Side-chain substitutions in an antibody against Cse2/CasB

The target is the type I-E CRISPR-associated protein Cse2/CasB: MSDTIQKKLMILNDSHKKIIDEWFSMLQQRQCKFNGINYNGRKLRAELRRVSLSELIILQDGYTILANKLLNNDSKLAQTDIHYHALQILVNVAVFAELNNDKAPFAAQLSEKVKGGERNYLSKLRFERLLNSETPEEFCQRLIRAVKLRGEKGVNLTSLADGIFLWMQEWYAREHNWPANTNPLKRFSTRWAMDYFSTKNNTKE

The starting binder is an antibody Fv with a heavy chain (HC) and a light chain (LC): VH: EVQLQESGAELMKPGASVKISCKATGYSITNGAIEWIKQRPGHSLEWIGEILLYLGRTYYNEKVKGKVTFTADASSNTAYMQLSSLTSEDSAVYYCARANGFYNYWGQGTTLTVSS VL: DIELTQSPATLSVTPGDSVSLSCRASQSVFLYLHWYQQKSHESPRLLIKYAKVLESGIPSRFSGSGSGTDFTLSINSVETEDFGVYFCQQRYSGPYTFGGGTKLDIK

The two are predicted to dock like this:
Amino acid sequence: MSDTIQKKLMILNDSHKKIIDEWFSMLQQRQCKFNGINYNGRKLRAELRRVSLSELIILQDGYTILANKLLNNDSKLAQTDIHYHALQILVNVAVFAELNNDKAPFAAQLSEKVKGGERNYLSKLRFERLLNSETPEEFCQRLIRAVKLRGEKGVNLTSLADGIFLWMQEWYAREHNWPANTNPLKRFSTRWAMDYFSTKNNTKE
Amino acid sequence: EVQLQESGAELMKPGASVKISCKATGYSITNGAIEWIKQRPGHSLEWIGEILLYLGRTYYNEKVKGKVTFTADASSNTAYMQLSSLTSEDSAVYYCARANGFYNYWGQGTTLTVSS
Amino acid sequence: DIELTQSPATLSVTPGDSVSLSCRASQSVFLYLHWYQQKSHESPRLLIKYAKVLESGIPSRFSGSGSGTDFTLSINSVETEDFGVYFCQQRYSGPYTFGGGTKLDIK
Repeated sequence: MSDTIQKKLMILNDSHKKIIDEWFSMLQQRQCKFNGINYNGRKLRAELRRVSLSELIILQDGYTILANKLLNNDSKLAQTDIHYHALQILVNVAVFAELNNDKAPFAAQLSEKVKGGERNYLSKLRFERLLNSETPEEFCQRLIRAVKLRGEKGVNLTSLADGIFLWMQEWYAREHNWPANTNPLKRFSTRWAMDYFSTKNNTKE
Repeated sequence: EVQLQESGAELMKPGASVKISCKATGYSITNGAIEWIKQRPGHSLEWIGEILLYLGRTYYNEKVKGKVTFTADASSNTAYMQLSSLTSEDSAVYYCARANGFYNYWGQGTTLTVSS
Repeated sequence: DIELTQSPATLSVTPGDSVSLSCRASQSVFLYLHWYQQKSHESPRLLIKYAKVLESGIPSRFSGSGSGTDFTLSINSVETEDFGVYFCQQRYSGPYTFGGGTKLDIK
């Protein structure tokens, strides 16, 4: 798995990956330092998990810590309503991940077989519904479900995050009647479908 | 240290066009959105629209469709708003603002007066 | 378009009074509602973001509450520097509309 060619991300880069990975690691620890301040990361994680979907996440220190580090002048990630909304979705979803597992793209991880059986972690039908989410709230809810189904196997947080940013960008474009990207390899649904239905994951091996 | 400096007051005749500038210092406008807000005397603030340099896209309030054009120059870190076919209804103060989920930085405002 | 209705239009108070300003949205904007203060001949100034979060440098006598459609800006013990016009803005769905404003006047 370490020899797997890493697929190029659409929105995020390696600097963003480092920030997200460090933030997630902090949430697993009872005592940690982030940006010079001491935190109880497990308490922050519990607070994030307790809040209702989307709305109250904005008020939590666990969200603010990531927002200040990821969305600032130095990170070179754009700072727009799209990006703040995408970050809110990311935090709502990522807090339910048990492990940061970057061995494969997130959508490919959803097609892995449960405990040597014939069933994928997320069924094909449910994956197609996820791809066809109509609102940010619906997308967020379906992502939380998918992450929970992975359980102890964990999820690729950066791949998940990159998809969330891309999905939000496309949703924003639809809401503003901007043209869709004509290159199918740059579209959210195509990229995640290619990962989910990859021949490597669907071989009899 | 973030500052937005707008161009000076304009006195224009009906039918003319005007271009208002918004120069940013302390951050790169390529990393975010610049939004424009209109305020007529005695009226509330009116959102005109935005330029998202990150995406190379613009979005206009439907009420100003065909009236307003946004552009920007990354090398000078300056955003522009052009208003065309001016009428007395365009007399207002125009603000630019940095949009990162809210407006924590505003230009000082450009007063446009359109009189016959 | 999401309409924001602010009330009252004008509120006359004496320094030291406590006040509440209302902003009502025509549909839910969740917490994507922000409050600005505008003094005469000045640019607006951010006070409260996301309905409830005080902006850095804003005095603690300001506070915000509400979510969804009903929002309140509260000022405990109004000071002379607080007189001006207060606007709410929603940023849930474009166009990002403002309320009509509440003018806070000295009595």

The site is made of helices and loops. The HC faces target Ala78 to His83 and the region around Trp178, while the LC meets Glu55 to Leu59, Asp81 and Gln88. Numbering is sequential along each chain, and residues without an HC or LC label belong to the target. All structures and binding effects here are computed predictions, not experimental findings. Each candidate is compared with the template, the best design so far.

The first candidate changes HC glutamate 50 to lysine and is expected to be a much weaker binder. HC Glu50 only brushes His176, yet with lysine the model cannot place the antibody reliably. Charge reversal may upset the local electrostatics, but so faint a contact does not explain the loss.

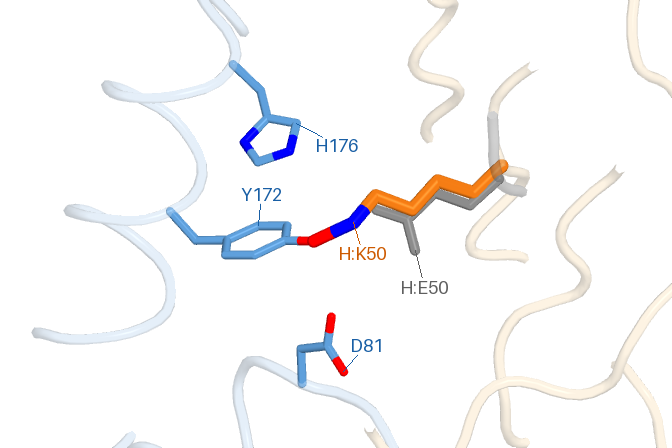
HC glutamate 50 to lysine is shown with target Asp81, Tyr172 and His176, with the old side chain gray, the new one orange and target residues blue. In every panel, a dashed line is a polar contact in that particular model; some don't hold up in repeat predictions, and the text doesn't count them.

Changing HC glycine 26 to leucine together with LC phenylalanine 30 to tyrosine leaves the modelled interaction about the same. The glycine grazes Asn73, and the leucine finds no lasting partner. LC Phe30 lightly touches Glu55 and Glu137, whereas the tyrosine packs against Glu137. LC Tyr92 also gains contact with Glu137, and HC Tyr54 with Thr80. The added packing brings no net benefit, and the template stays.

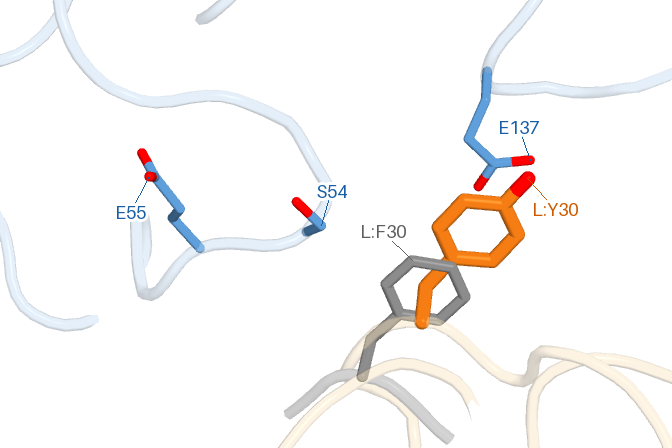
LC phenylalanine 30 to tyrosine is shown with target Ser54, Glu55 and Glu137.

With HC alanine 33 changed to leucine, the candidate is far inferior by the score. The alanine just reaches Thr80, while the leucine leaves the complex without a dependable arrangement. There is probably too little room for a branched side chain here.

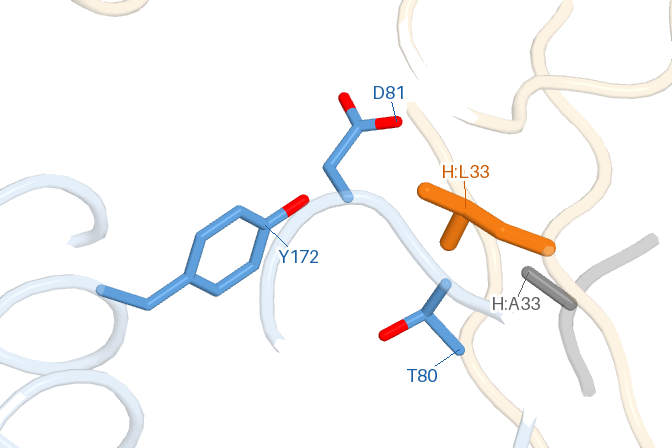
HC alanine 33 to leucine is shown with target Thr80, Asp81 and Tyr172.

Next comes LC tyrosine 32 to phenylalanine, and the modelled interaction gets much weaker. The tyrosine hydrogen-bonds to Gln88; with phenylalanine, the binding orientation becomes uncertain. Since the two residues differ only by a hydroxyl, that group appears important for positioning this loop on the target.

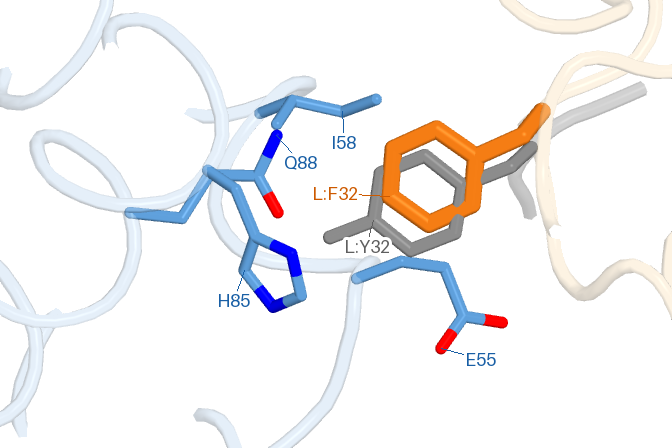
LC tyrosine 32 to phenylalanine is shown with target Glu55, Ile58, His85 and Gln88.

A candidate combining HC asparagine 100 to proline with LC leucine 31 to tyrosine is expected to be a stronger binder. The proline rests against Gln79, as the asparagine does, and may stiffen its loop. The tyrosine keeps the leucine's packing on Glu55 and Leu56 and also reaches Gln88, both packing against it and hydrogen-bonding to it. Elsewhere, LC Tyr92 meets Glu137 and LC Tyr96 meets Asp81, while HC Arg57 leaves Pro179. A long ring with a polar tip plausibly suits this mixed surface, but neither substitution is tested alone. Both enter the template.

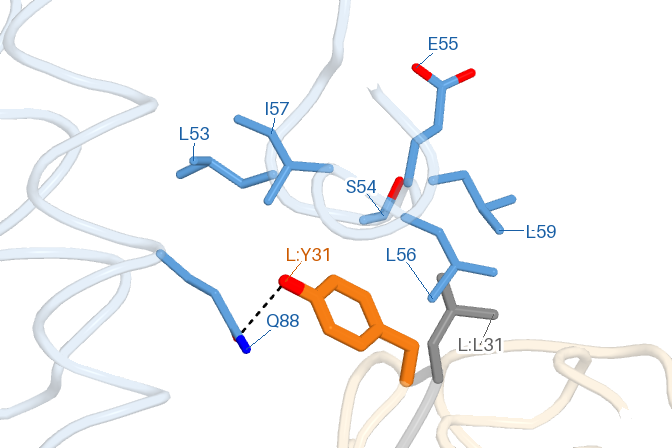
LC leucine 31 to tyrosine is shown with target Leu53 to Ile57, Leu59 and Gln88.

On this template, HC glycine 32 to asparagine makes little difference to predicted binding. The glycine skims Gln79 and Thr80, and the asparagine skims Asn73 and Gln79. Its amide finds no hydrogen-bond partner on the target, and it is not kept.

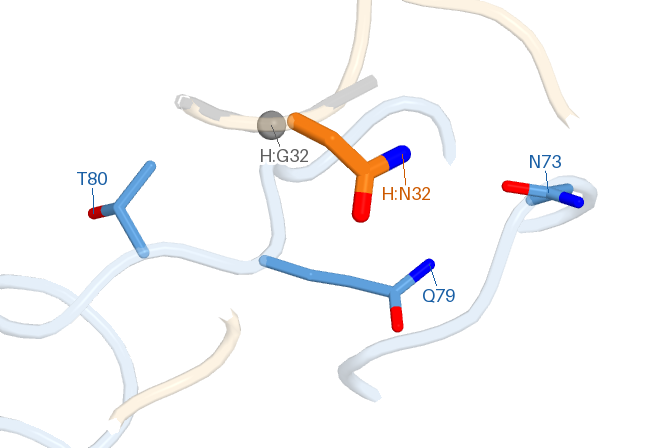
HC glycine 32 to asparagine is shown with target Asn73, Gln79 and Thr80.

At the same position, HC glycine 32 to serine is about level with the template by the score. Serine sits more firmly against Gln79, while HC Leu52 gains contact with Tyr172 and HC Leu55 with Trp178. The position seems to tolerate modest polar side chains without profiting from them, so glycine remains.

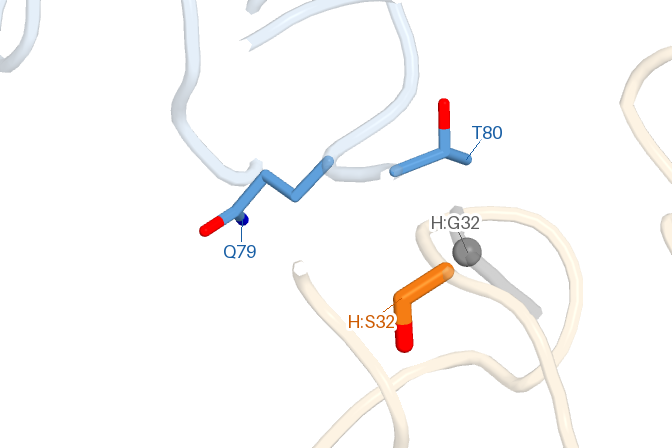
HC glycine 32 to serine is shown with target Gln79 and Thr80.

When HC threonine 58 becomes alanine, the modelled interaction gets stronger. In this template the threonine has only marginal contact with Trp178, as does its replacement, although HC Tyr54 now packs against Thr80. Direct contacts do not account for the gain, which may come from a small adjustment of the loop. The alanine is carried forward.

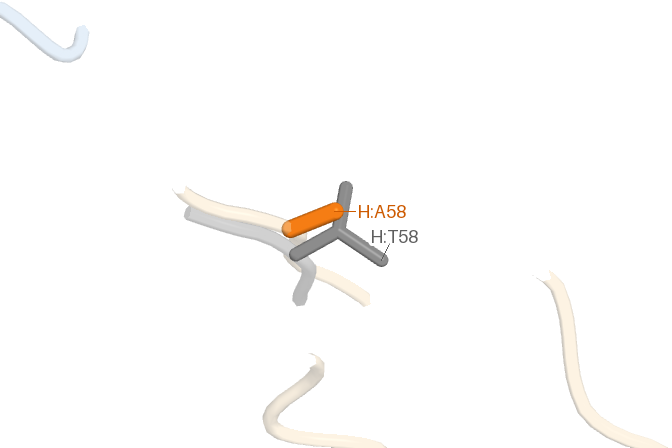
HC threonine 58 to alanine is shown, with no target residue near enough to draw.

The following candidate changes LC tyrosine 32 to glutamate and is far inferior by the score. By now the tyrosine packs against His85 and hydrogen-bonds to both His85 and Gln88, whereas glutamate holds no steady contact. LC Phe30 loses Glu137 and LC Tyr92 loses His85. HC Asn31 trades its backbone bond with Gln79 for bonds to the backbone of Asn72, Asn73 and Ser75. Taken with the phenylalanine result, this suggests that neither a ring nor a polar group suffices: the site favors a hydroxyl held out on a ring.

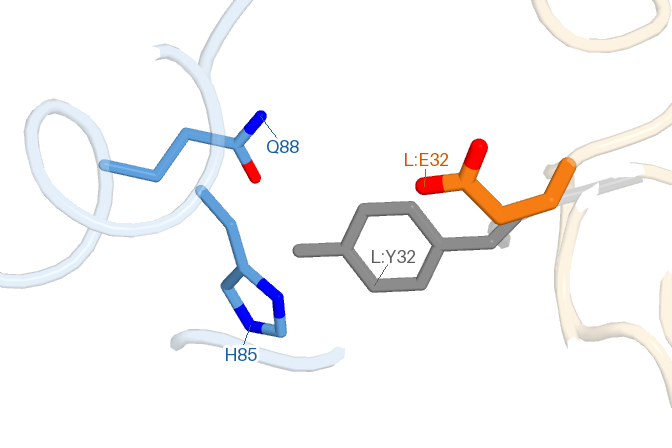
LC tyrosine 32 to glutamate is shown with target His85 and Gln88.

Pairing HC leucine 52 to lysine with HC arginine 98 to isoleucine gives a candidate expected to be a much weaker binder. The leucine lies against Tyr172, and the arginine scarcely reaches Gln79. After the substitutions, no trustworthy complex emerges. Placing a charge at a hydrophobic contact could be costly, as could removing an arginine that may support its own loop, and the two effects cannot be separated.

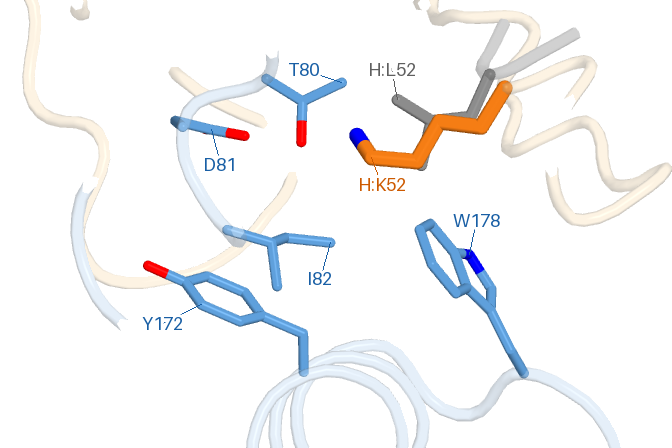
HC leucine 52 to lysine is shown with target Thr80, Asp81, Ile82, Tyr172 and Trp178.

With HC arginine 57 to threonine and HC tyrosine 59 to arginine, the modelled interaction gets far weaker. HC Arg57 lies against Trp178, but the shorter threonine merely grazes Pro179. HC Tyr59 spans Tyr172, His176 and Trp178, of which the new arginine retains only Trp178. Both changes reduce coverage of this aromatic patch, so either may contribute.

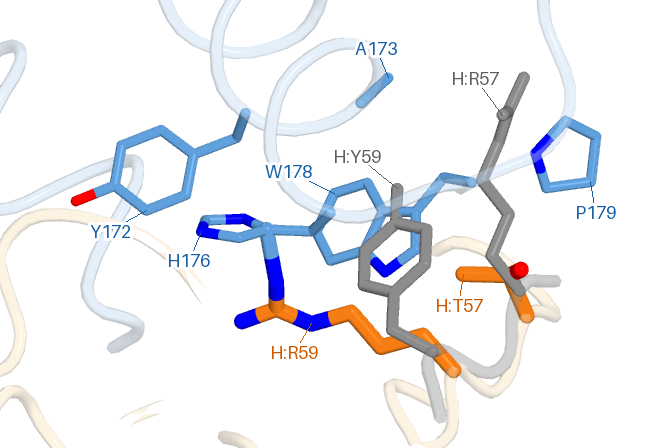
HC tyrosine 59 to arginine and HC arginine 57 to threonine are shown with target Tyr172, Ala173, His176, Trp178 and Pro179.

Another candidate changes HC tyrosine 59 to lysine and LC tyrosine 96 to leucine, and it is much inferior by the score. The lysine keeps only His176, while the leucine loses the packing of LC Tyr96 against Tyr172. LC Tyr92 also leaves His85. New contacts from LC Phe30 and LC Tyr31 to Ser54, and a bond from LC Tyr31 to the Glu55 backbone, do not compensate. A flexible cation at HC position 59 probably covers the patch less well than a ring, although neither replacement there is tested alone.

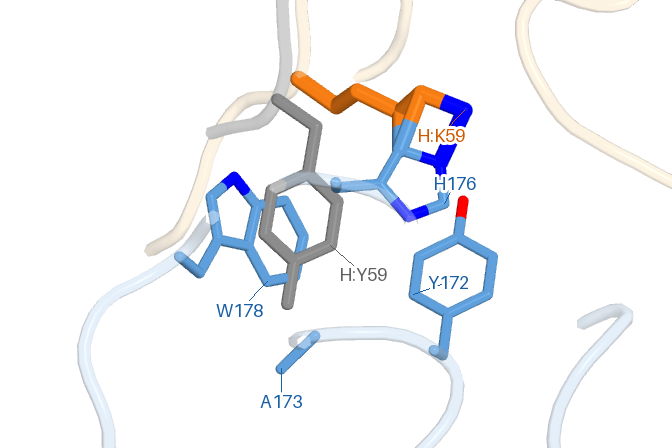
HC tyrosine 59 to lysine is shown with target Tyr172, Ala173, His176 and Trp178.

LC serine 93 to glycine, together with LC tyrosine 96 to lysine, is superior by the score. Glycine gives up the serine's hydrogen bond to Glu175 and only brushes Trp171 and Glu175. Lysine replaces ring packing on Tyr172 with a hydrogen bond to it and a salt bridge to Asp81. HC Glu50 now packs against Tyr172, and HC Asn31 gains bonds to the backbone of Asn72 and Gln79. A positive charge plausibly suits Asp81, which has the like-charged HC Glu35 nearby, though the glycine may share the credit. Both substitutions join the template.

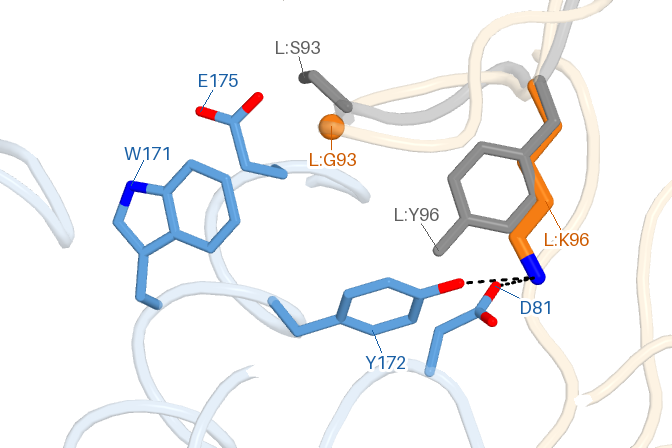
LC tyrosine 96 to lysine and LC serine 93 to glycine are shown with target Asp81, Trp171, Tyr172 and Glu175.

Changing LC lysine 52 to leucine and LC lysine 96 to arginine leaves the modelled interaction essentially unchanged. The leucine packs against Leu56 as the lysine does, and LC Tyr50 joins it there. Arginine preserves the Asp81 salt bridge but not the bond to Tyr172, which also loses its contacts with HC Glu50 and HC Tyr59. Either cation seems able to serve Asp81, and the template is retained.

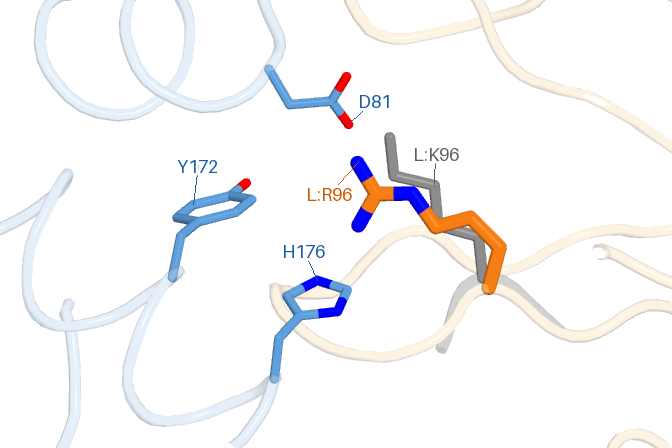
LC lysine 96 to arginine is shown with target Asp81, Tyr172 and His176.

The best design therefore carries HC Ala58 and Pro100 with LC Tyr31, Gly93 and Lys96. Its interface is predicted with confidence, and it is expected to be a much stronger binder than the starting antibody.

Its sequence is: VH: EVQLQESGAELMKPGASVKISCKATGYSITNGAIEWIKQRPGHSLEWIGEILLYLGRAYYNEKVKGKVTFTADASSNTAYMQLSSLTSEDSAVYYCARAPGFYNYWGQGTTLTVSS VL: DIELTQSPATLSVTPGDSVSLSCRASQSVFYYLHWYQQKSHESPRLLIKYAKVLESGIPSRFSGSGSGTDFTLSINSVETEDFGVYFCQQRYGGPKTFGGGTKLDIK

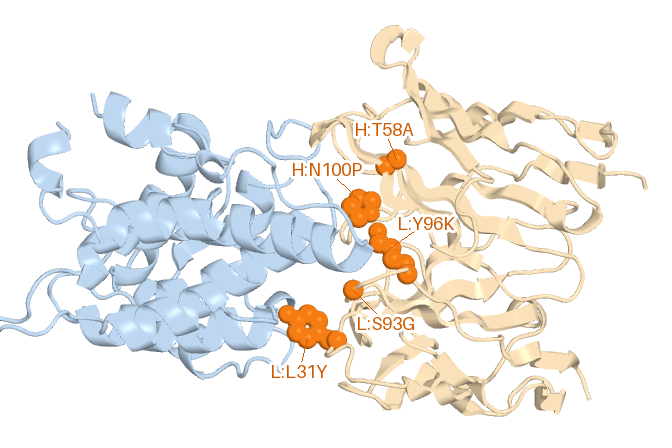
The final complex is shown with the target pale blue, the binder pale orange and side chains that differ from the start as orange spheres.

For this target, the predictions favor tyrosines at LC positions 31 and 32, which hydrogen-bond to Gln88 and cover Leu56 and His85, with LC Tyr92 bridging His85, Glu137 and Trp171. They favor positive charge at Asp81, supplied by LC Arg91 and a lysine or arginine at LC position 96. The aromatic patch of Tyr172, His176 and Trp178 appears to want broad packing from HC Tyr59 and HC Arg57, with HC Glu50 bonding to Tyr172. Alanine is favored at HC position 58, and proline fits against Gln79 at HC position 100. The predictions argue against bulk at HC position 33, charge reversal at HC position 50, and loss of either the ring or the hydroxyl of LC Tyr32. Less certainly, because the evidence comes from paired substitutions, they also disfavor cations at HC positions 52 and 59.